# Designing a minibinder against the ribonuclease VapC

The target, VapC from Mycobacteriales: MADKLTRVAVDTSVILDFLIADDRAKADRAEHLLKGHSDRYTVLLPAIVIAEIAGAPTVRGHHLPKDDREERIAKALGWIRRSNFMVAELSERTARRAAEIAVEHQLKGPDATVLATAEQWGCTHLYASDGDHTKCDGKFGFKISEPDDPPPPELTLETELQRRADEAQGDG

The starting 80-residue minibinder: SQDALDRRLLELLADKMLRSTPRESVEAAHAVLEGILNFRLYADFLTEYIADLRASGSRNEAFLRGLEDIRDEARRRAAQ

Modelled complex:
């Protein structure tokens, strides 16, 4: 049997839960999922997700300082590039399948595109925190759910730097 | 190995910067400069991080210069 990792698709909603972190529990679940890439599975991003991330601050309005918002987008796009997620380009075949899904399940184009991509690329799971996606669980050849609960908290930057400072001081 | 520990520290830094303001990110990067052991590794990390920011559309020059200054200091320490 091949020992290649399974593929899991990830929706924009999960990426935003991680980056925006308005709900700590959702952010922690999203982080745990995303850090499983190339270890527990291969994370597949439908290419449309990249565009949706860049557009998200605009949808939320202009209350954020402009420089901070623009830098957050730049950091997010750079992070996606460095993470080496499998990015699934949208073909005409996939777009036509997305149209069928959109009609059948009464979904907006982007939501249907994510489902079609997960299907066409052989994903075993689609992770999304949007109700329009999770309501479709059981209707496709893959599971659809929010990310799982993480294990107990891991090391942080601050705790590791403090540990190193303590060691440098010879703190017996 | 110490390189493995430093790589882990840099992963923690990247996570912190991803979810921080520009000022907080430069502060975190400065803190790492004082805690890291392999300065060449850190300089290489920052070189890539800065390049990714620019390629991804960052125009926050004060932030970019802050990171570049830290990268340059790491390069200087690595050369000693």
């Amino acid at each position: 049997m091949a020992d290649k990792l399974t593929r899991v698709a990830v929706d924009t909603s999960v990426i935003l839960d991680f980056l925006i972190a308005d709900d700590r529990a959702k952010a922690d679940r999203a982080e745990h999922l995303l850090k499983g890439h190339s270890d527990r599975y291969t994370v597949l991003l439908p290419a449309i997700v990249i565009a949706e991330i860049a557009g998200a601050p605009t949808v939320r309005g202009h209350h954020l300082p402009k420089d901070d918002r623009e830098e957050r987008i730049a950091k997010a796009l750079g992070w996606i590039r460095r993470s080496n997620f499998m990015v699934a380009e949208l073909s005409e075949r996939t777009a036509r399948r997305a149209a069928e899904i959109a009609v059948e399940h009464q979904l907006k184009g982007p939501d249907a595109t994510v489902l079609a991509t997960a299907e066409q690329w052989g994903c075993t799971h689609l992770y999304a925190s949007d109700g329009d996606h999770t309501k479709c669980d059981g209707k496709f050849g893959f599971k659809i759910s929010e990310p799982d609960d993480p294990p107990p908290p891991e090391l942080t930057l601050e705790t590791e730097l403090q540990r190193r400072a303590d060691e440098a001081q010879g703190d017996g | 190995s110490q390189d493995a520990l430093d790589r882990r520290l840099l992963e923690l830094l990247a996570d912190k910067m991803l979810r921080s303001t520009p000022r907080e990110s430069v502060e975190a990067a400065h803190a790492v400069l004082e805690g890291i052991l392999n300065f060449r590794l850190y300089a290489d990390f920052l070189t890539e991080y800065i390049a990714d920011l620019r390629a991804s559309g960052s125009r926050n020059e004060a932030f970019l210069r802050g990171l570049e200054d830290i990268r340059d200091e790491a390069r200087r320490r690595a050369a000693q």

The site centred on a target helix bearing E71, K75, R81 and R82, beside hydrophobic F18 and L19. The binder's first helix also reached a stretch near the target's C-terminus, from T156 to R164. All structures and outcomes here were computed, with designs judged at their predicted interfaces, and nothing was measured. Substitutions always refer to the binder.

1. Carrying P22→V and F63→H, the binder was predicted to bind more strongly than the starting design. In helix 2, V22 kept proline's packing on target E71 and added a backbone hydrogen bond to target D68. In helix 4, H63 lay against target E71 and K75 as phenylalanine had, but its polar ring also hydrogen-bonded to E71. Either new bond could have helped, and this candidate became the running best.

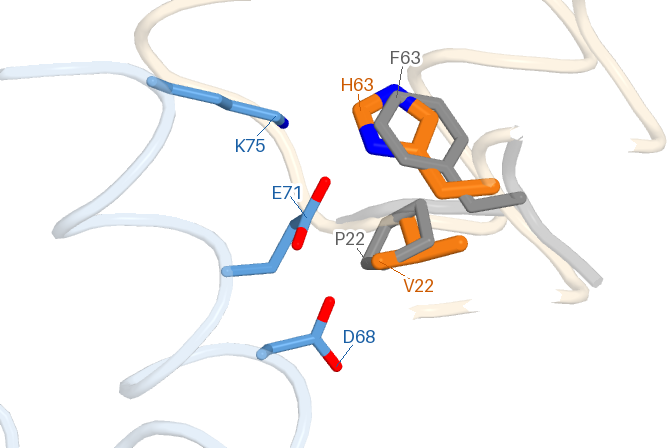
F63→H and P22→V near target D68, E71 and K75, with old side chains gray, new ones orange and target residues blue. The close-ups each come from a single predicted structure, whose polar contacts are dashed; the text counts only contacts that most of the models share.

2. For L5→A with G35→R, the prediction was essentially no change from the running best. Both positions kept their backbone hydrogen bonds to target R164. In helix 2, R35 added packing on target L161, R164 and A165, without net benefit, so the pair was left behind.

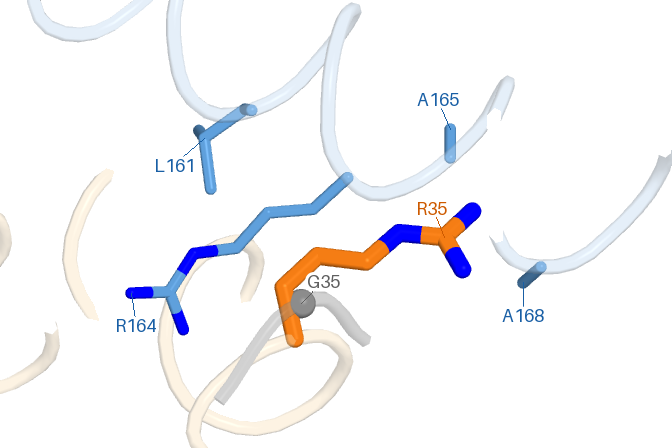
G35→R beside target L161, R164 and A165.

3. With D6→L and S25→K, predicted binding worsened sharply. The binder could no longer be placed reliably. D6 had formed a salt bridge with target R164, and S25 a hydrogen bond with target K75. Leucine cannot pair with a charge, and a lysine might repel K75.

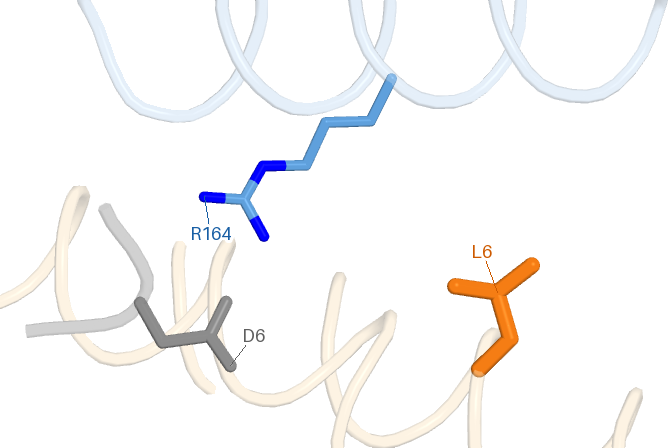
D6→L near target R164, with the variant laid onto the earlier design's pose.

4. Following V22→H and N60→R, the modelled complex was much less stable. V22 and the loop residue N60 had both rested against target E71. No dependable pose emerged, so crowding by the larger side chains was only a guess.

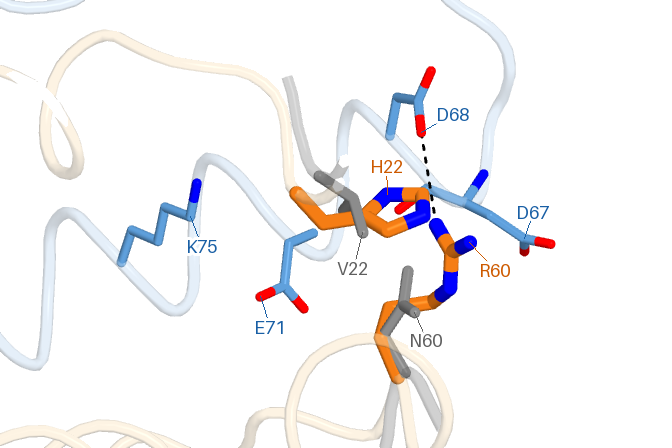
N60→R and V22→H around target D67, D68, E71 and K75.

5. Bearing L5→F and H63→L, the binder made a weaker predicted interaction than the running best. F5 retained the backbone bond to target R164. L63 still touched target E71 but lost both the hydrogen bond to it and the packing on target K75, the likelier source of the decline.

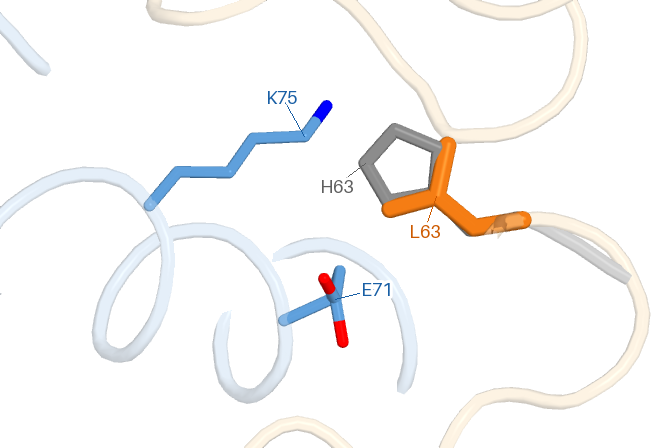
H63→L beside target E71 and K75.

6. The candidate with I36→T and L53→P was a predicted step back from the running best. Its placement was uncertain. I36, in a loop, had only grazed target R164, whereas L53 had packed on target K75. Proline lacks a backbone NH and may have distorted helix 3.

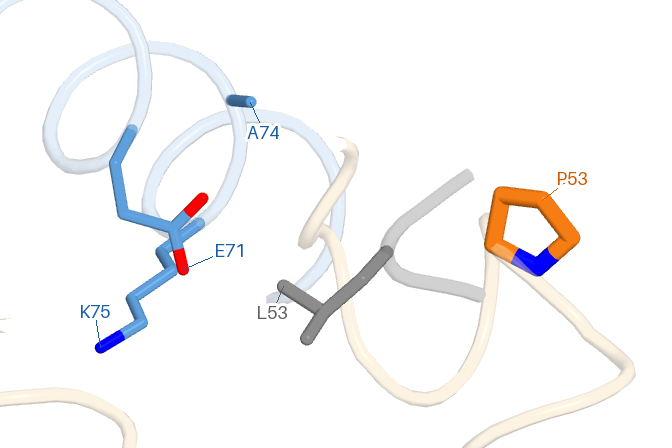
L53→P near target E71, A74 and K75.

7. With V22→P and D52→E, computed binding declined. Proline, unable to donate a backbone hydrogen bond, lost the one to target D68. In helix 3, D52 had formed salt bridges with target R81 and R82, but the longer glutamate kept only the one to R82. Either loss could have mattered.

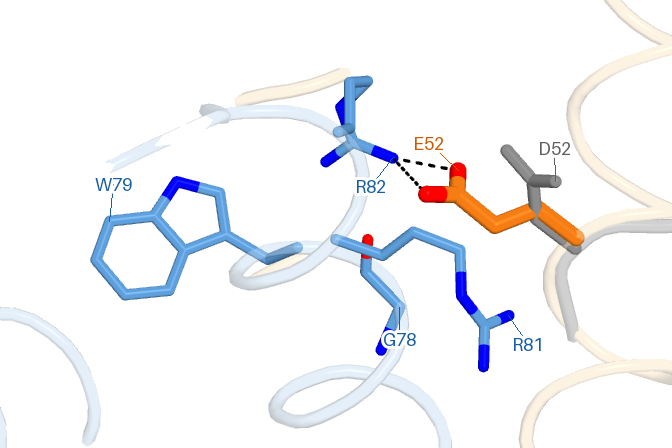
D52→E among target G78, R81 and R82.

8. After L37→P and E48→R, the complex was predicted to be more stable. Loop position 37 only brushed target R164 before and after, and position 48 in helix 3 had no consistent target contact in either form. The contacts did not explain the gain, but both substitutions entered the running best.

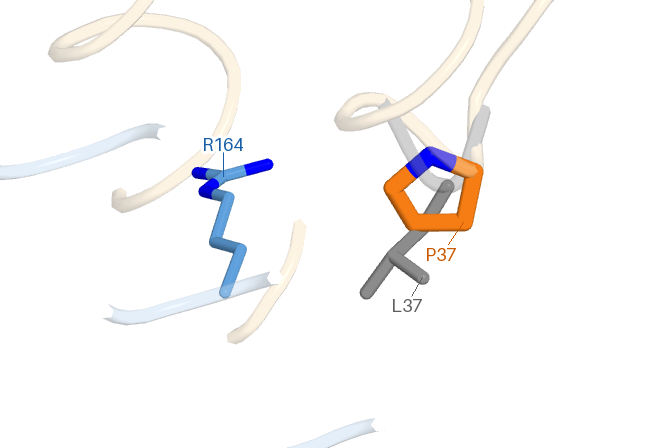
L37→P near target R164.

9. With S56→A and H63→F in place, the binder was expected to hold the target more weakly than the running best did. A56, in helix 3, still packed on target A74 and L77 but had no hydroxyl to bond with the backbone of target G78. F63 likewise kept its packing while losing the bond to target E71. Shape alone seemed insufficient for at least one of them.

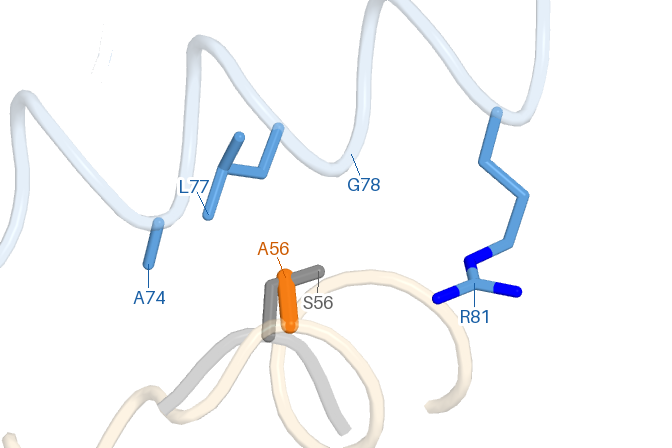
S56→A beside target A74, L77 and G78.

10. For L5→W with K16→H, predicted binding was about level with the running best. W5 made the same backbone bond to target R164 as leucine. H16, also in helix 1, stayed against target L157 but gave up lysine's salt bridge to target E158, which was apparently dispensable. Neither substitution was kept.

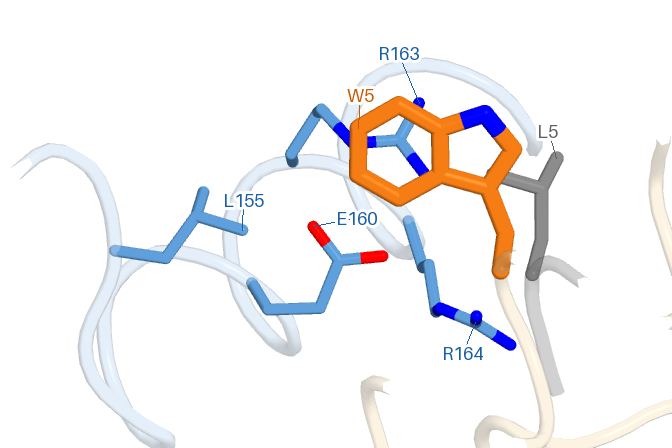
L5→W near target L155, E160 and R164.

11. With L5→D and L18→Q, modelled binding deteriorated badly. No trustworthy pose remained. Binder L18, late in helix 1, had nestled against target F18, L19, K75 and W79, a largely greasy patch ill suited to a polar amide. Position 5 had accepted varied side chains, which cast suspicion on Q18, although none of those had been charged.

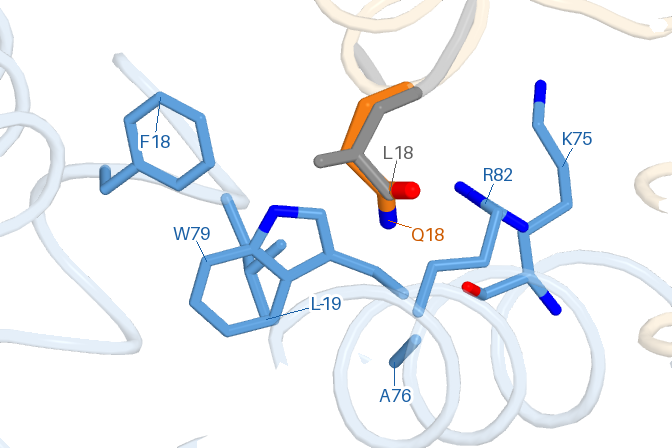
L18→Q among target F18, L19, K75 and W79.

12. Following D15→E and H63→F, the computed complex was far less stable. In helix 1, E15 reproduced aspartate's salt bridge to target K35 and its awkward proximity to target E31. F63 again lacked the hydrogen bond to target E71. That was the visible loss, though it may not account for so large a drop.

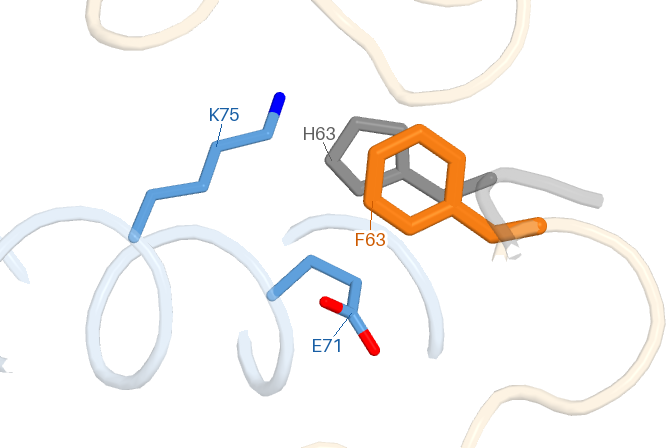
H63→F against target E71 and K75.

13. Carrying L9→D and L53→H, the binder had a weaker predicted hold than the running best. L9 had packed on target E160, L161 and R164. D9 made no lasting contact, and binder L5 and D6 let go of R164 too. H53 kept leucine's packing on target A74 and K75 and added a hydrogen bond to target E71, so an extra bond did not guarantee a gain.

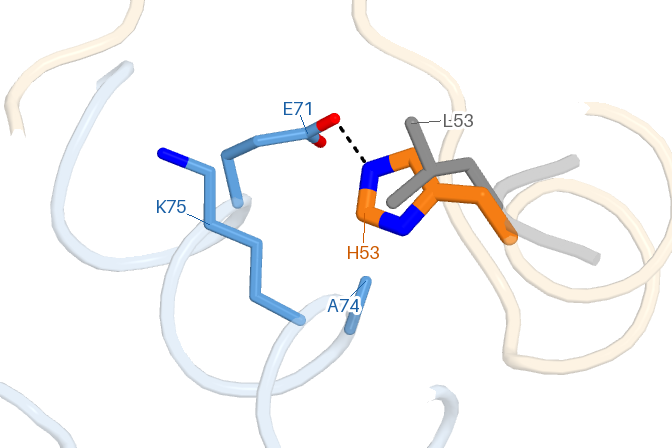
L53→H beside target E71, A74 and K75.

14. The pairing of L12→I and I36→V brought no real predicted change from the running best. In helix 1, I12 still touched target L155 and L157 but no longer T156 or E160, while V36 remained marginal to target R164. Thinner packing here seemed to cost little, and the running best stood.

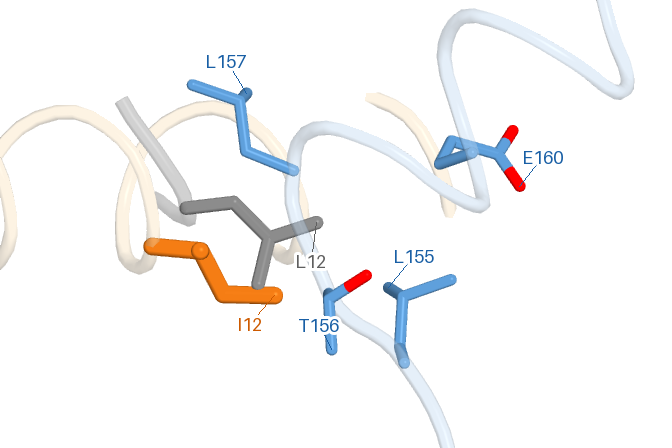
L12→I near target L155, T156, L157 and E160.

15. With L9→H alone, predicted binding improved. Leucine's packing on target E160, L161 and R164 vanished, as did the bonds from binder L5 and D6 to R164. Meanwhile binder R19 gained a hydrogen bond to the backbone of target F18 and packing on target A21, and binder A55 met target R81. Releasing the C-terminal stretch may have let the binder settle better, though D9 had also released it, alongside H53, without a gain. This became the running best.

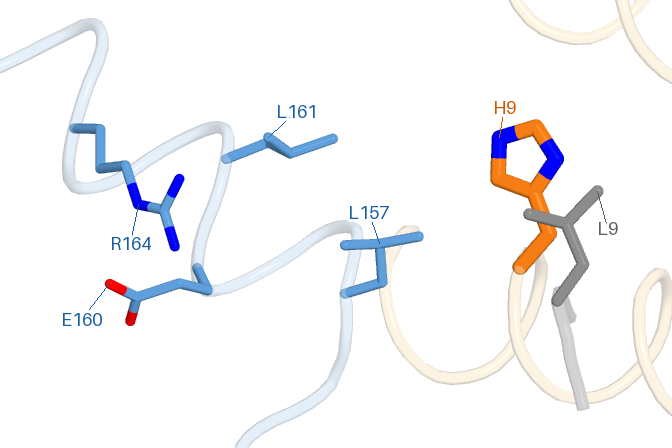
L9→H near target L157, E160, L161 and R164.

16. After D52→L, the modelled complex was much less stable. The binder had no convincing placement. Aspartate had packed on target R82 and formed a salt bridge with it. Leucine is similar in size but uncharged, so this lone substitution suggested that the negative charge mattered.

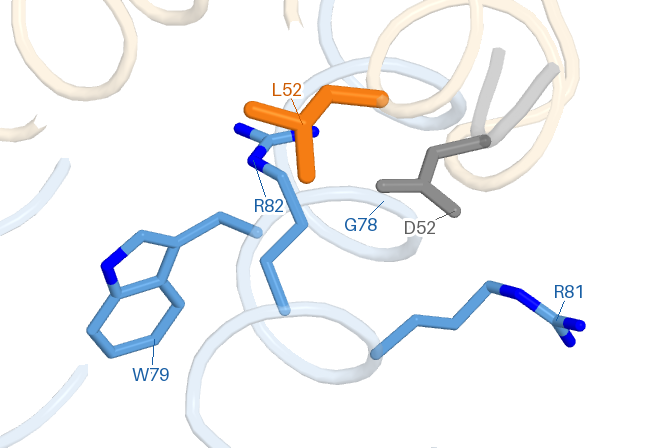
D52→L near target R81 and R82, with the variant laid onto the earlier design's pose.

17. Given H9→L and H63→F, the binder was predicted to bind far more weakly than the running best. L9 restored the contacts around target R164, while binder R19 and A55 lost their packing on target A21 and R81. F63 again forfeited the bond to target E71. Undoing H9 probably cost something, and every candidate that replaced H63 had fared worse, though never with that substitution alone.

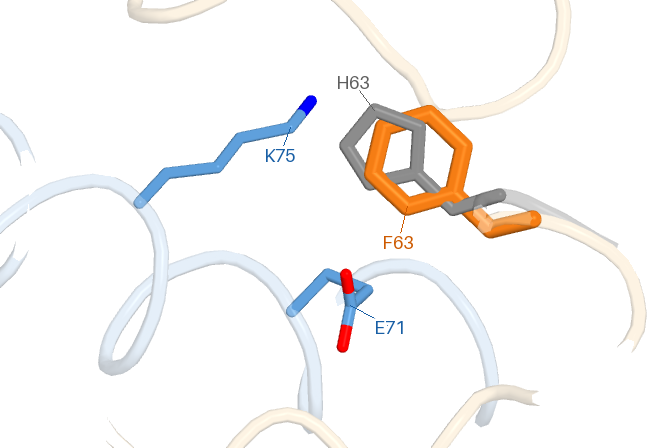
H63→F beside target E71 and K75, with the old binder laid onto the new pose.

18. With R48→N, computed binding weakened. In the running best, R48 had come to lie against target R82. The shorter asparagine made no stable contact, and binder A55 slipped off target R81. Arginine's reach seemed useful despite the like charges.

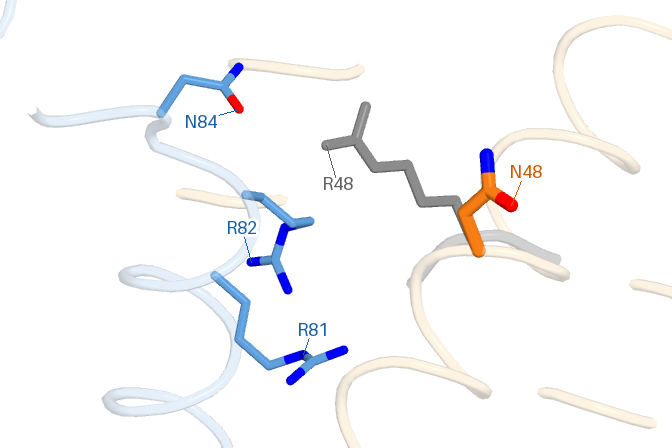
R48→N near target R81, R82 and N84.

The best design overall was candidate 15, which carried L9→H, P22→V, L37→P, E48→R and F63→H. Its interface was modelled with confidence, and its predicted binding was far better than that of the starting design.

Final sequence: SQDALDRRHLELLADKMLRSTVRESVEAAHAVLEGIPNFRLYADFLTRYIADLRASGSRNEAHLRGLEDIRDEARRRAAQ

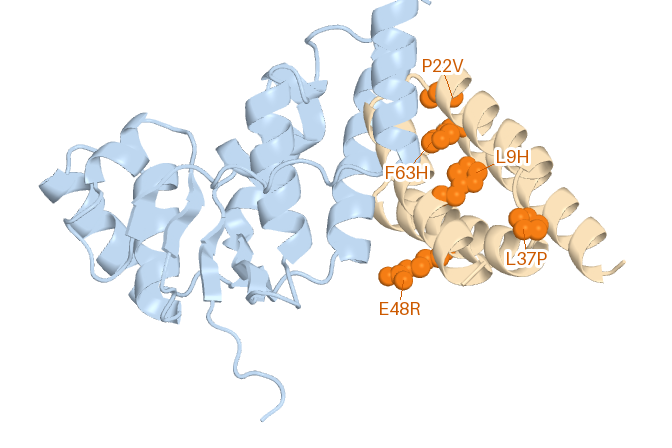
The whole final complex, with the target pale blue, the binder pale orange and side chains that differ from the start as orange spheres.

For this target, the predictions favored a binder gripping the helix from D68 to R82. The clearest preferences, each from a single substitution, were aspartate over leucine at binder position 52 and arginine over asparagine at 48, both facing target R82, and histidine over leucine at 9. Contacts with the target's C-terminal stretch appeared expendable.

Paired substitutions gave more tentative support to a polar ring at binder position 63 for target E71, a backbone NH at 22 for target D68, and small hydroxyl side chains at 25 and 56 for target K75 and G78. They also favored leucine at 18, against target F18 and L19, and at 53, against target A74 and K75. The predictions argued against removing the charge at 52, putting proline in helix 3, or trading these hydrogen bonds for purely hydrophobic packing.